# Designing an antibody Fv against a DUF2442 protein

The target is a DUF2442 domain-containing protein from Gammaproteobacteria.

Target sequence: MVITVKAAKYLENYRLSLVFDSGESGHVDLQDLVFKYDAASPLRDINYFKTFRLDEWATVIWDCGFDVSPETLYERATGKRVNWLQ

Starting heavy and light chains, each numbered sequentially: VH: EVQLVESGGGLVQPGGSLRLSCAASGFTISDGIMNWVRQAPGKGLEWVSYIITIINYIYYADSVKGRFTISRDNAKNSLYLQMNSLRAEDTAVYYCARQPTRDDGSYSPRAFAYWGQGTLVTVSS VL: DIVMTQSPLSLPVTPGEPASISCRSSQSRYPYSNRIKLDWYLQKPGQSPQLLIYLVSNRSSGVPDRFSGSGSGTDFTLKISRVEAEDVGVYYCMQSDGGPTFGQGTRLEIK

All structures and binding effects here are predicted by computer, not measured in a laboratory.

## Mutant 1: heavy Y57D

Problem: Heavy Y57, in CDR-H2, rests against target S41 and P42. Can Y57D out-bind the starting design?

Solution: No, it is predicted to fall far short, and the start remains the working design. The model cannot place the mutant reliably. A small, charged aspartate is probably a poor substitute for a ring lying against proline.

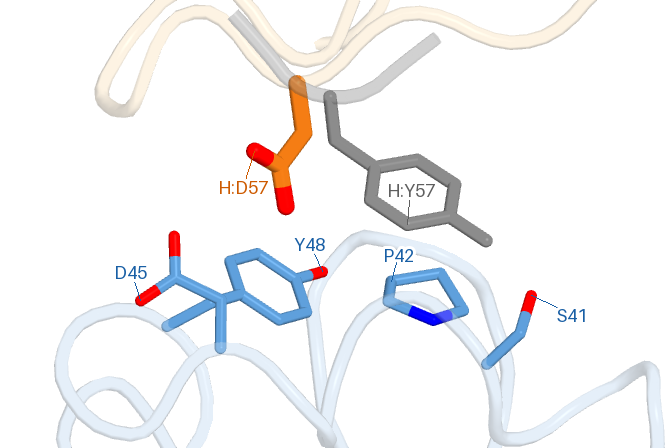
Heavy Y57D near target S41 and P42, with the old side chain gray, the new one orange and target residues blue. Dashes in these pictures mark polar contacts in a single prediction; the text counts only contacts that most of the models share.

## Mutant 2: heavy Y107L/light N34Q

Problem: Heavy Y107, in CDR-H3, contacts target E56. Light N34, in CDR-L1, touches target S69 and hydrogen-bonds to T59 and, through its backbone, D67. What is Y107L/N34Q likely to do to binding?

Solution: Likely enhance it, and this becomes the working design. Heavy L107 only grazes target W57. Light Q34 keeps the backbone bond and lies against target T59, S69 and P70, while light R35 gains a backbone bond to D67. Glutamine's reach may help, but neither swap is tested alone.

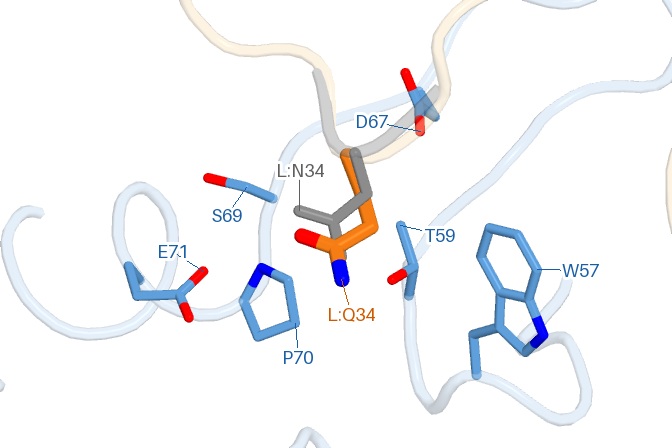
Light N34Q near target T59, D67, S69 and P70.

## Mutant 3: heavy R102Y

Problem: Heavy R102, in CDR-H3, hydrogen-bonds to the backbone of target T51 and leans on target R53, despite their like charges. In the model, does R102Y tighten or loosen the complex?

Solution: It loosens the modelled complex and is dropped. The tyrosine contacts target R53 and I61, and heavy D103 gains a salt bridge to R53. The T51 bond is lost, but the contacts do not clearly explain the decline.

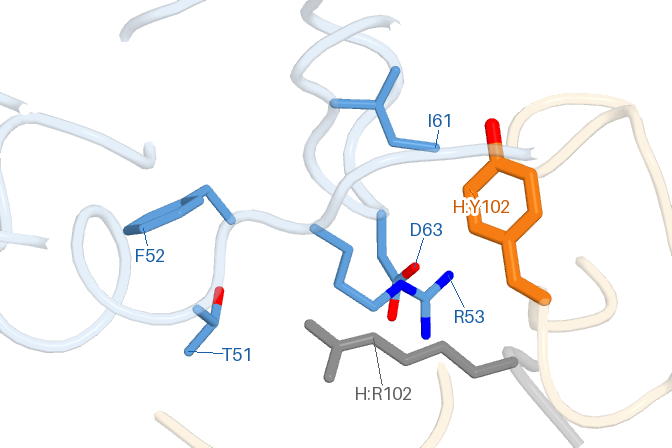
Heavy R102Y near target T51, R53 and I61.

## Mutant 4: light R35L

Problem: Light R35, in CDR-L1, forms a salt bridge with target D55 and lies against W57, I61 and D67. Can R35L out-bind the working design?

Solution: Yes, the prediction says it can, and the swap is kept. Leucine retains target W57 and D67, including the backbone bond to D67. The salt bridge goes, as do the contacts of light Y30 with target F66 and D67. A compact side chain may fit beside the tryptophan better than a long, flexible arginine.

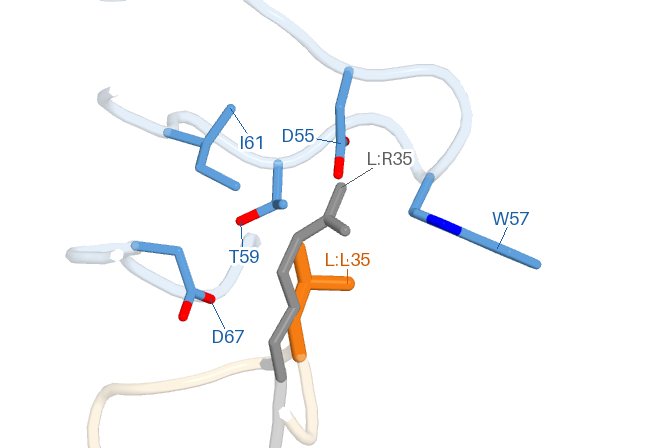
Light R35L near target D55, W57, I61 and D67.

## Mutant 5: heavy P109T/light S33G

Problem: Heavy P109, in CDR-H3, sits against target I61, D63 and G65. Light S33, in CDR-L1, hydrogen-bonds to target D67. What is P109T/S33G likely to do to binding?

Solution: Likely diminish it, so the working design stands. Both new residues merely brush the target, though light Y30 regains its lost contacts and light Q34 bonds to the backbone of target W57. Lost proline packing, the missing hydroxyl or floppier loops could each be responsible.

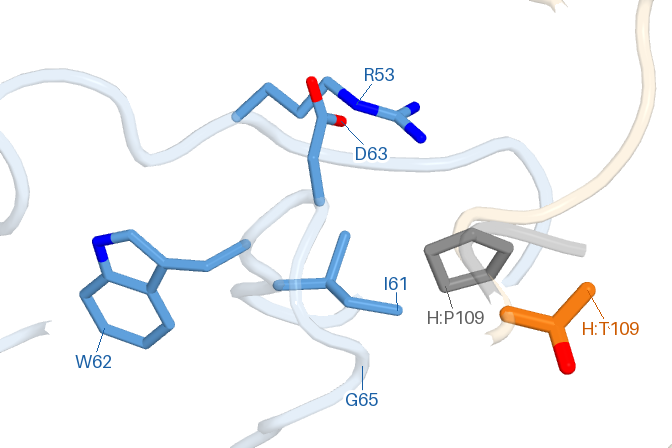
Heavy P109T near target I61, D63 and G65.

## Mutant 6: light Y32F

Problem: Light Y32, in CDR-L1, nestles against target L33, Y37 and F66 while its backbone bonds to S69. In the model, does Y32F tighten or loosen the complex?

Solution: It tightens the modelled complex and joins the working design. Phenylalanine keeps all those contacts and adds target T72. This largely nonpolar patch probably prefers a ring with no hydroxyl to bury.

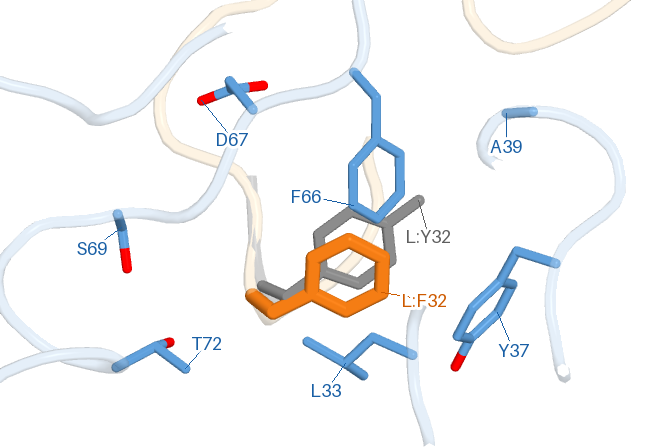
Light Y32F near target L33, Y37, F66 and T72.

## Mutant 7: heavy Y57V

Problem: Heavy Y57 still covers target S41 and P42. Can Y57V out-bind the working design?

Solution: No, its predicted binding falls short, and tyrosine stays. Valine reaches target P42 but loses S41. Together with the aspartate result, this suggests that the site favors a broad ring.

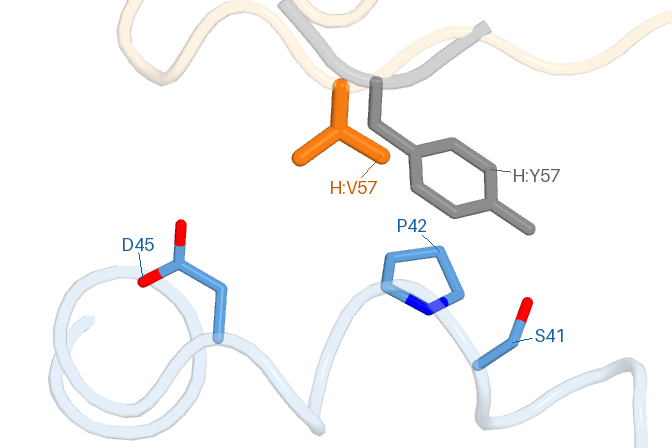
Heavy Y57V near target S41 and P42.

## Mutant 8: heavy R102W

Problem: Heavy R102 remains beside the like-charged target R53. What is R102W likely to do to binding?

Solution: Likely diminish it, so arginine stays. Tryptophan touches target R53, D55 and I61 and hydrogen-bonds to D63, so contacts alone do not explain the loss. Both aromatic swaps remove a positive charge, which the nearby target aspartates may favor.

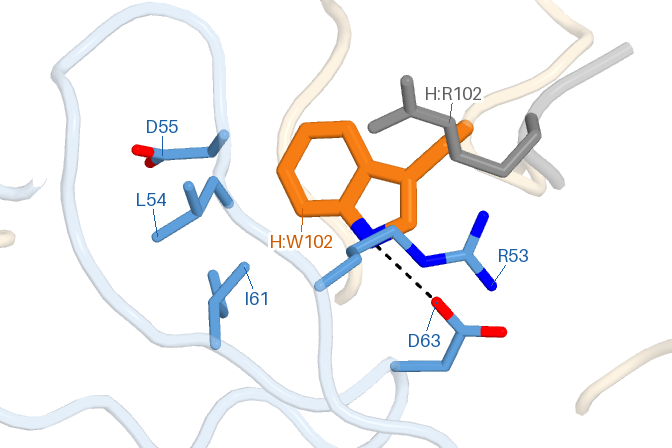
Heavy R102W near target R53, D55, I61 and D63.

## Mutant 9: heavy I33V/light F32I

Problem: Heavy I33, in CDR-H1, presses on target D63 and C64. Light F32 contacts target L33, Y37, F66 and T72. In the model, does I33V/F32I tighten or loosen the complex?

Solution: It loosens the modelled complex greatly and is discarded. Heavy V33 hardly reaches target D63, and light I32 keeps only target L33 and a backbone bond to S69. Both smaller side chains probably leave gaps, though their shares of the loss are unknown.

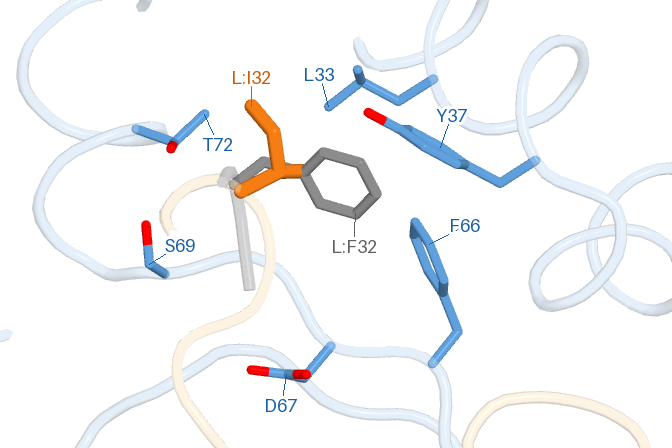
Light F32I near target L33, Y37, F66 and T72.

## Mutant 10: light Q34S

Problem: Light Q34 lies against target S69 and P70, with its backbone bonded to D67. Can Q34S out-bind the working design?

Solution: No, it is predicted to fall short, and glutamine stays. Serine adds hydrogen bonds to target T59 and D67 but loses P70. Covering surface may matter more here than extra polar bonds, which must compete with water.

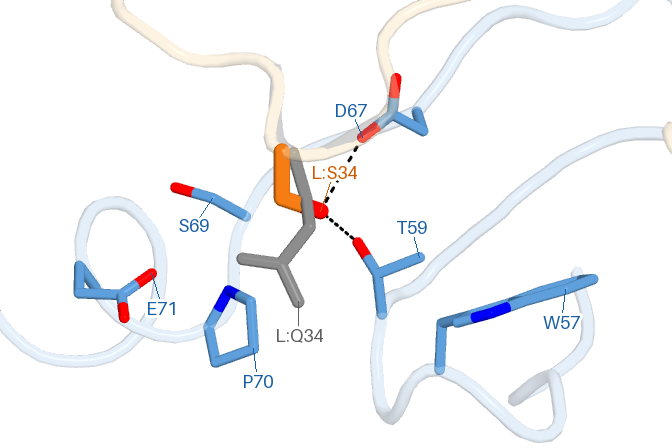
Light Q34S near target T59, D67, S69 and P70.

## Mutant 11: heavy I52V/R102P

Problem: Heavy I52, in CDR-H2, contacts target P42 and Y48, and heavy R102 leans on target R53. What is I52V/R102P likely to do to binding?

Solution: Likely diminish it, and neither swap is kept. Valine retains both partners, while proline makes no lasting target contact. Losing the arginine is a plausible cause, given the earlier swaps there, but the shorter valine may contribute.

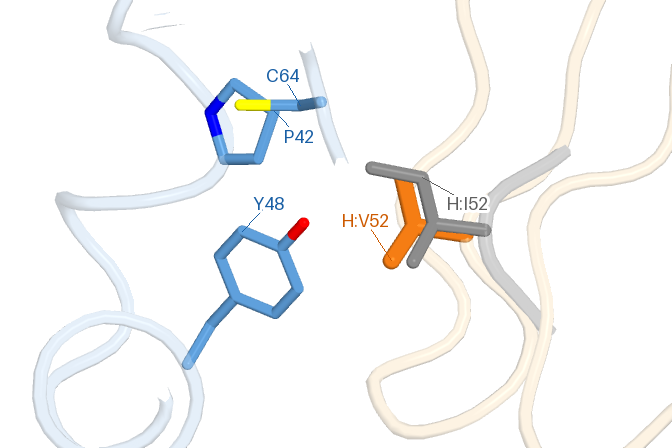
Heavy I52V near target P42 and Y48.

## Mutant 12: light L55D

Problem: Light L55, in CDR-L2, rests on target W57. In the model, does L55D tighten or loosen the complex?

Solution: It loosens the modelled complex sharply, so leucine stays. Aspartate finds no stable partner and heavy P109 loses target I61, although light Y30 and Q34 gain contacts with target A39 and T59. The tryptophan probably needs nonpolar cover, and an acid may be repelled by this acidic region.

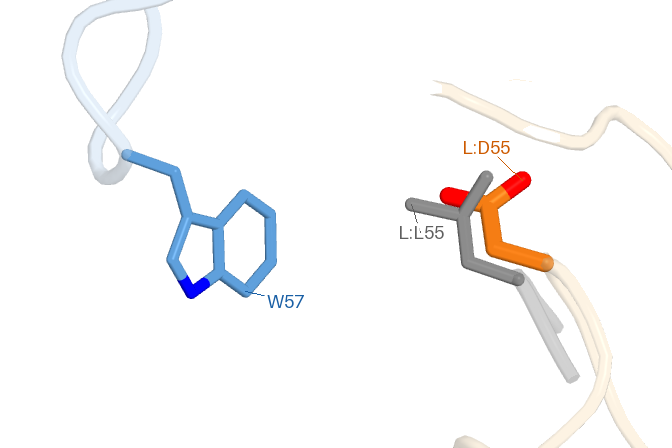
Light L55D near target W57.

## Mutant 13: heavy I33A

Problem: Heavy I33 still presses on target D63 and C64. Can I33A out-bind the working design?

Solution: No, the prediction puts it far behind, and isoleucine stays. Alanine holds neither partner. This lone swap suggests that the position needs enough bulk to reach the target, consistent with the earlier mutant carrying valine here.

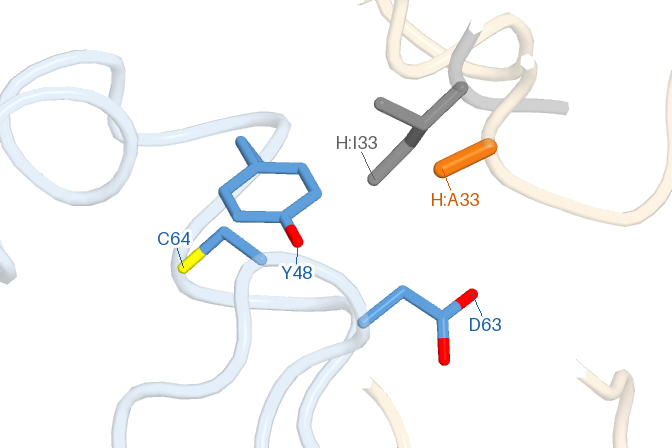
Heavy I33A near target D63 and C64.

## Mutant 14: heavy Y57P/light S33H

Problem: Heavy Y57 covers target S41 and P42, and light S33 hydrogen-bonds to target D67. What is Y57P/S33H likely to do to binding?

Solution: Likely diminish it severely, so the working design is unchanged. No trustworthy bound structure emerges. Proline may distort CDR-H2 as well as removing the aromatic ring, and histidine may crowd the serine's site, but the effects cannot be separated.

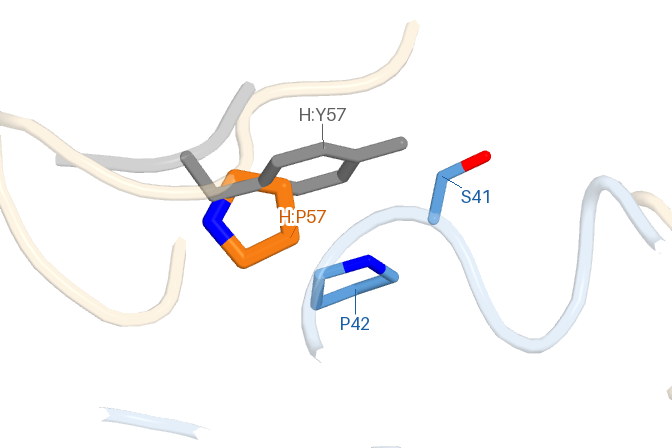
Heavy Y57P near target S41 and P42, with the mutant laid onto the earlier design's pose.

## Mutant 15: heavy I55H/light L55Y

Problem: Heavy I55, in CDR-H2, contacts target D45 and Y48, and light L55 rests on target W57. In the model, does heavy I55H/light L55Y tighten or loosen the complex?

Solution: It loosens the modelled complex and is set aside. Histidine trades target D45 for T51, while tyrosine keeps W57 and light Y30 gains A39. Heavy I52, I54 and Y57 lose target P42, Y48 and S41 respectively. CDR-H2 seems to be unseated, though either swap could be the cause.

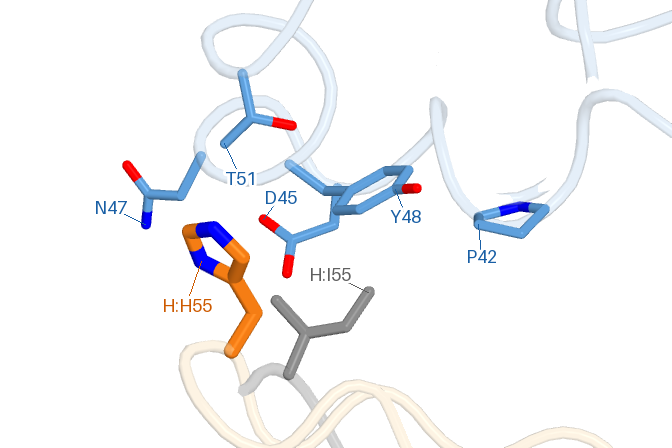
Heavy I55H near target D45, Y48 and T51.

## Mutant 16: light L35H/D97E

Problem: Light L35 lies against target W57 and D67, and light D97, in CDR-L3, skims target A39. Can L35H/D97E out-bind the working design?

Solution: Yes, it is predicted to, and both swaps are carried forward. Histidine keeps leucine's contacts and adds a hydrogen bond to target D55. Glutamate still only skims A39, and light K37 stops packing against target G65. A compact ring that also bonds to D55 may explain the gain, but histidine is not tested alone.

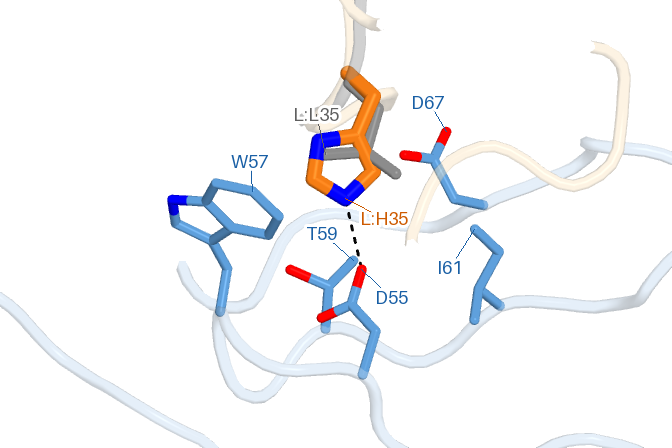
Light L35H near target D55, W57 and D67.

## Mutant 17: heavy I52F/light S33L

Problem: Heavy I52 contacts target P42 and Y48, and light S33 hydrogen-bonds to target D67. What is I52F/S33L likely to do to binding?

Solution: Likely diminish it greatly, and both swaps are dropped. Phenylalanine leaves target P42 for D63 and C64, and leucine exchanges the D67 bond for contact with F66. Heavy T101 and L107 gain contacts, but heavy I54 loses target Y48, and heavy Q99 and P109 lose D63. The added bulk at either site may push the loops out of place.

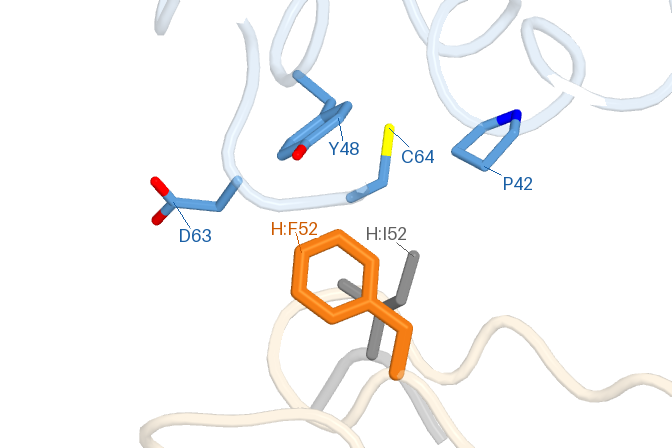
Heavy I52F near target P42, Y48, D63 and C64.

## The final design

Mutant 16 is the best overall. It carries heavy Y107L and light Y32F/N34Q/R35H/D97E, and is predicted to bind far better than the start, with a confidently modelled interface.

Final sequences: VH: EVQLVESGGGLVQPGGSLRLSCAASGFTISDGIMNWVRQAPGKGLEWVSYIITIINYIYYADSVKGRFTISRDNAKNSLYLQMNSLRAEDTAVYYCARQPTRDDGSLSPRAFAYWGQGTLVTVSS VL: DIVMTQSPLSLPVTPGEPASISCRSSQSRYPFSQHIKLDWYLQKPGQSPQLLIYLVSNRSSGVPDRFSGSGSGTDFTLKISRVEAEDVGVYYCMQSEGGPTFGQGTRLEIK

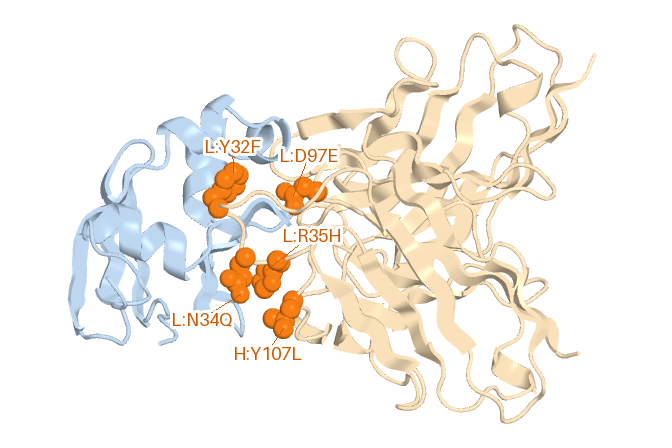
The final complex, with the target pale blue, the binder pale orange and side chains that differ from the start as orange spheres.

## What this target wants from a binder

On the light chain, the predictions favor phenylalanine at 32 against target L33, Y37, F66 and T72, with Y30 also touching Y37. Target D67 anchors a polar network: a hydrogen bond from light S33, a salt bridge from light K37, and backbone bonds from light 34 and 35. Glutamine suits light 34 better than serine. Beside target W57, the model prefers leucine at light 55 and a compact residue at light 35, where histidine also reaches target D55.

On the heavy chain, the predictions favor nonpolar cover for target P42 and Y48, supplied by I52, I54, I55 and the ring of Y57. Heavy I33 needs its bulk to reach target C64. Heavy Q99, P109 and R110 hold the target stretch from I61 to G65. Heavy R102 is worth keeping despite its nearness to target R53, and in the final model it forms a salt bridge with D63.

The predictions argue against aspartate at heavy 57 or light 55, smaller side chains at heavy 33 or 57, and aromatic rings at heavy 102. Every mutant that replaces heavy I52 or light S33 also fares worse, though always alongside a second swap.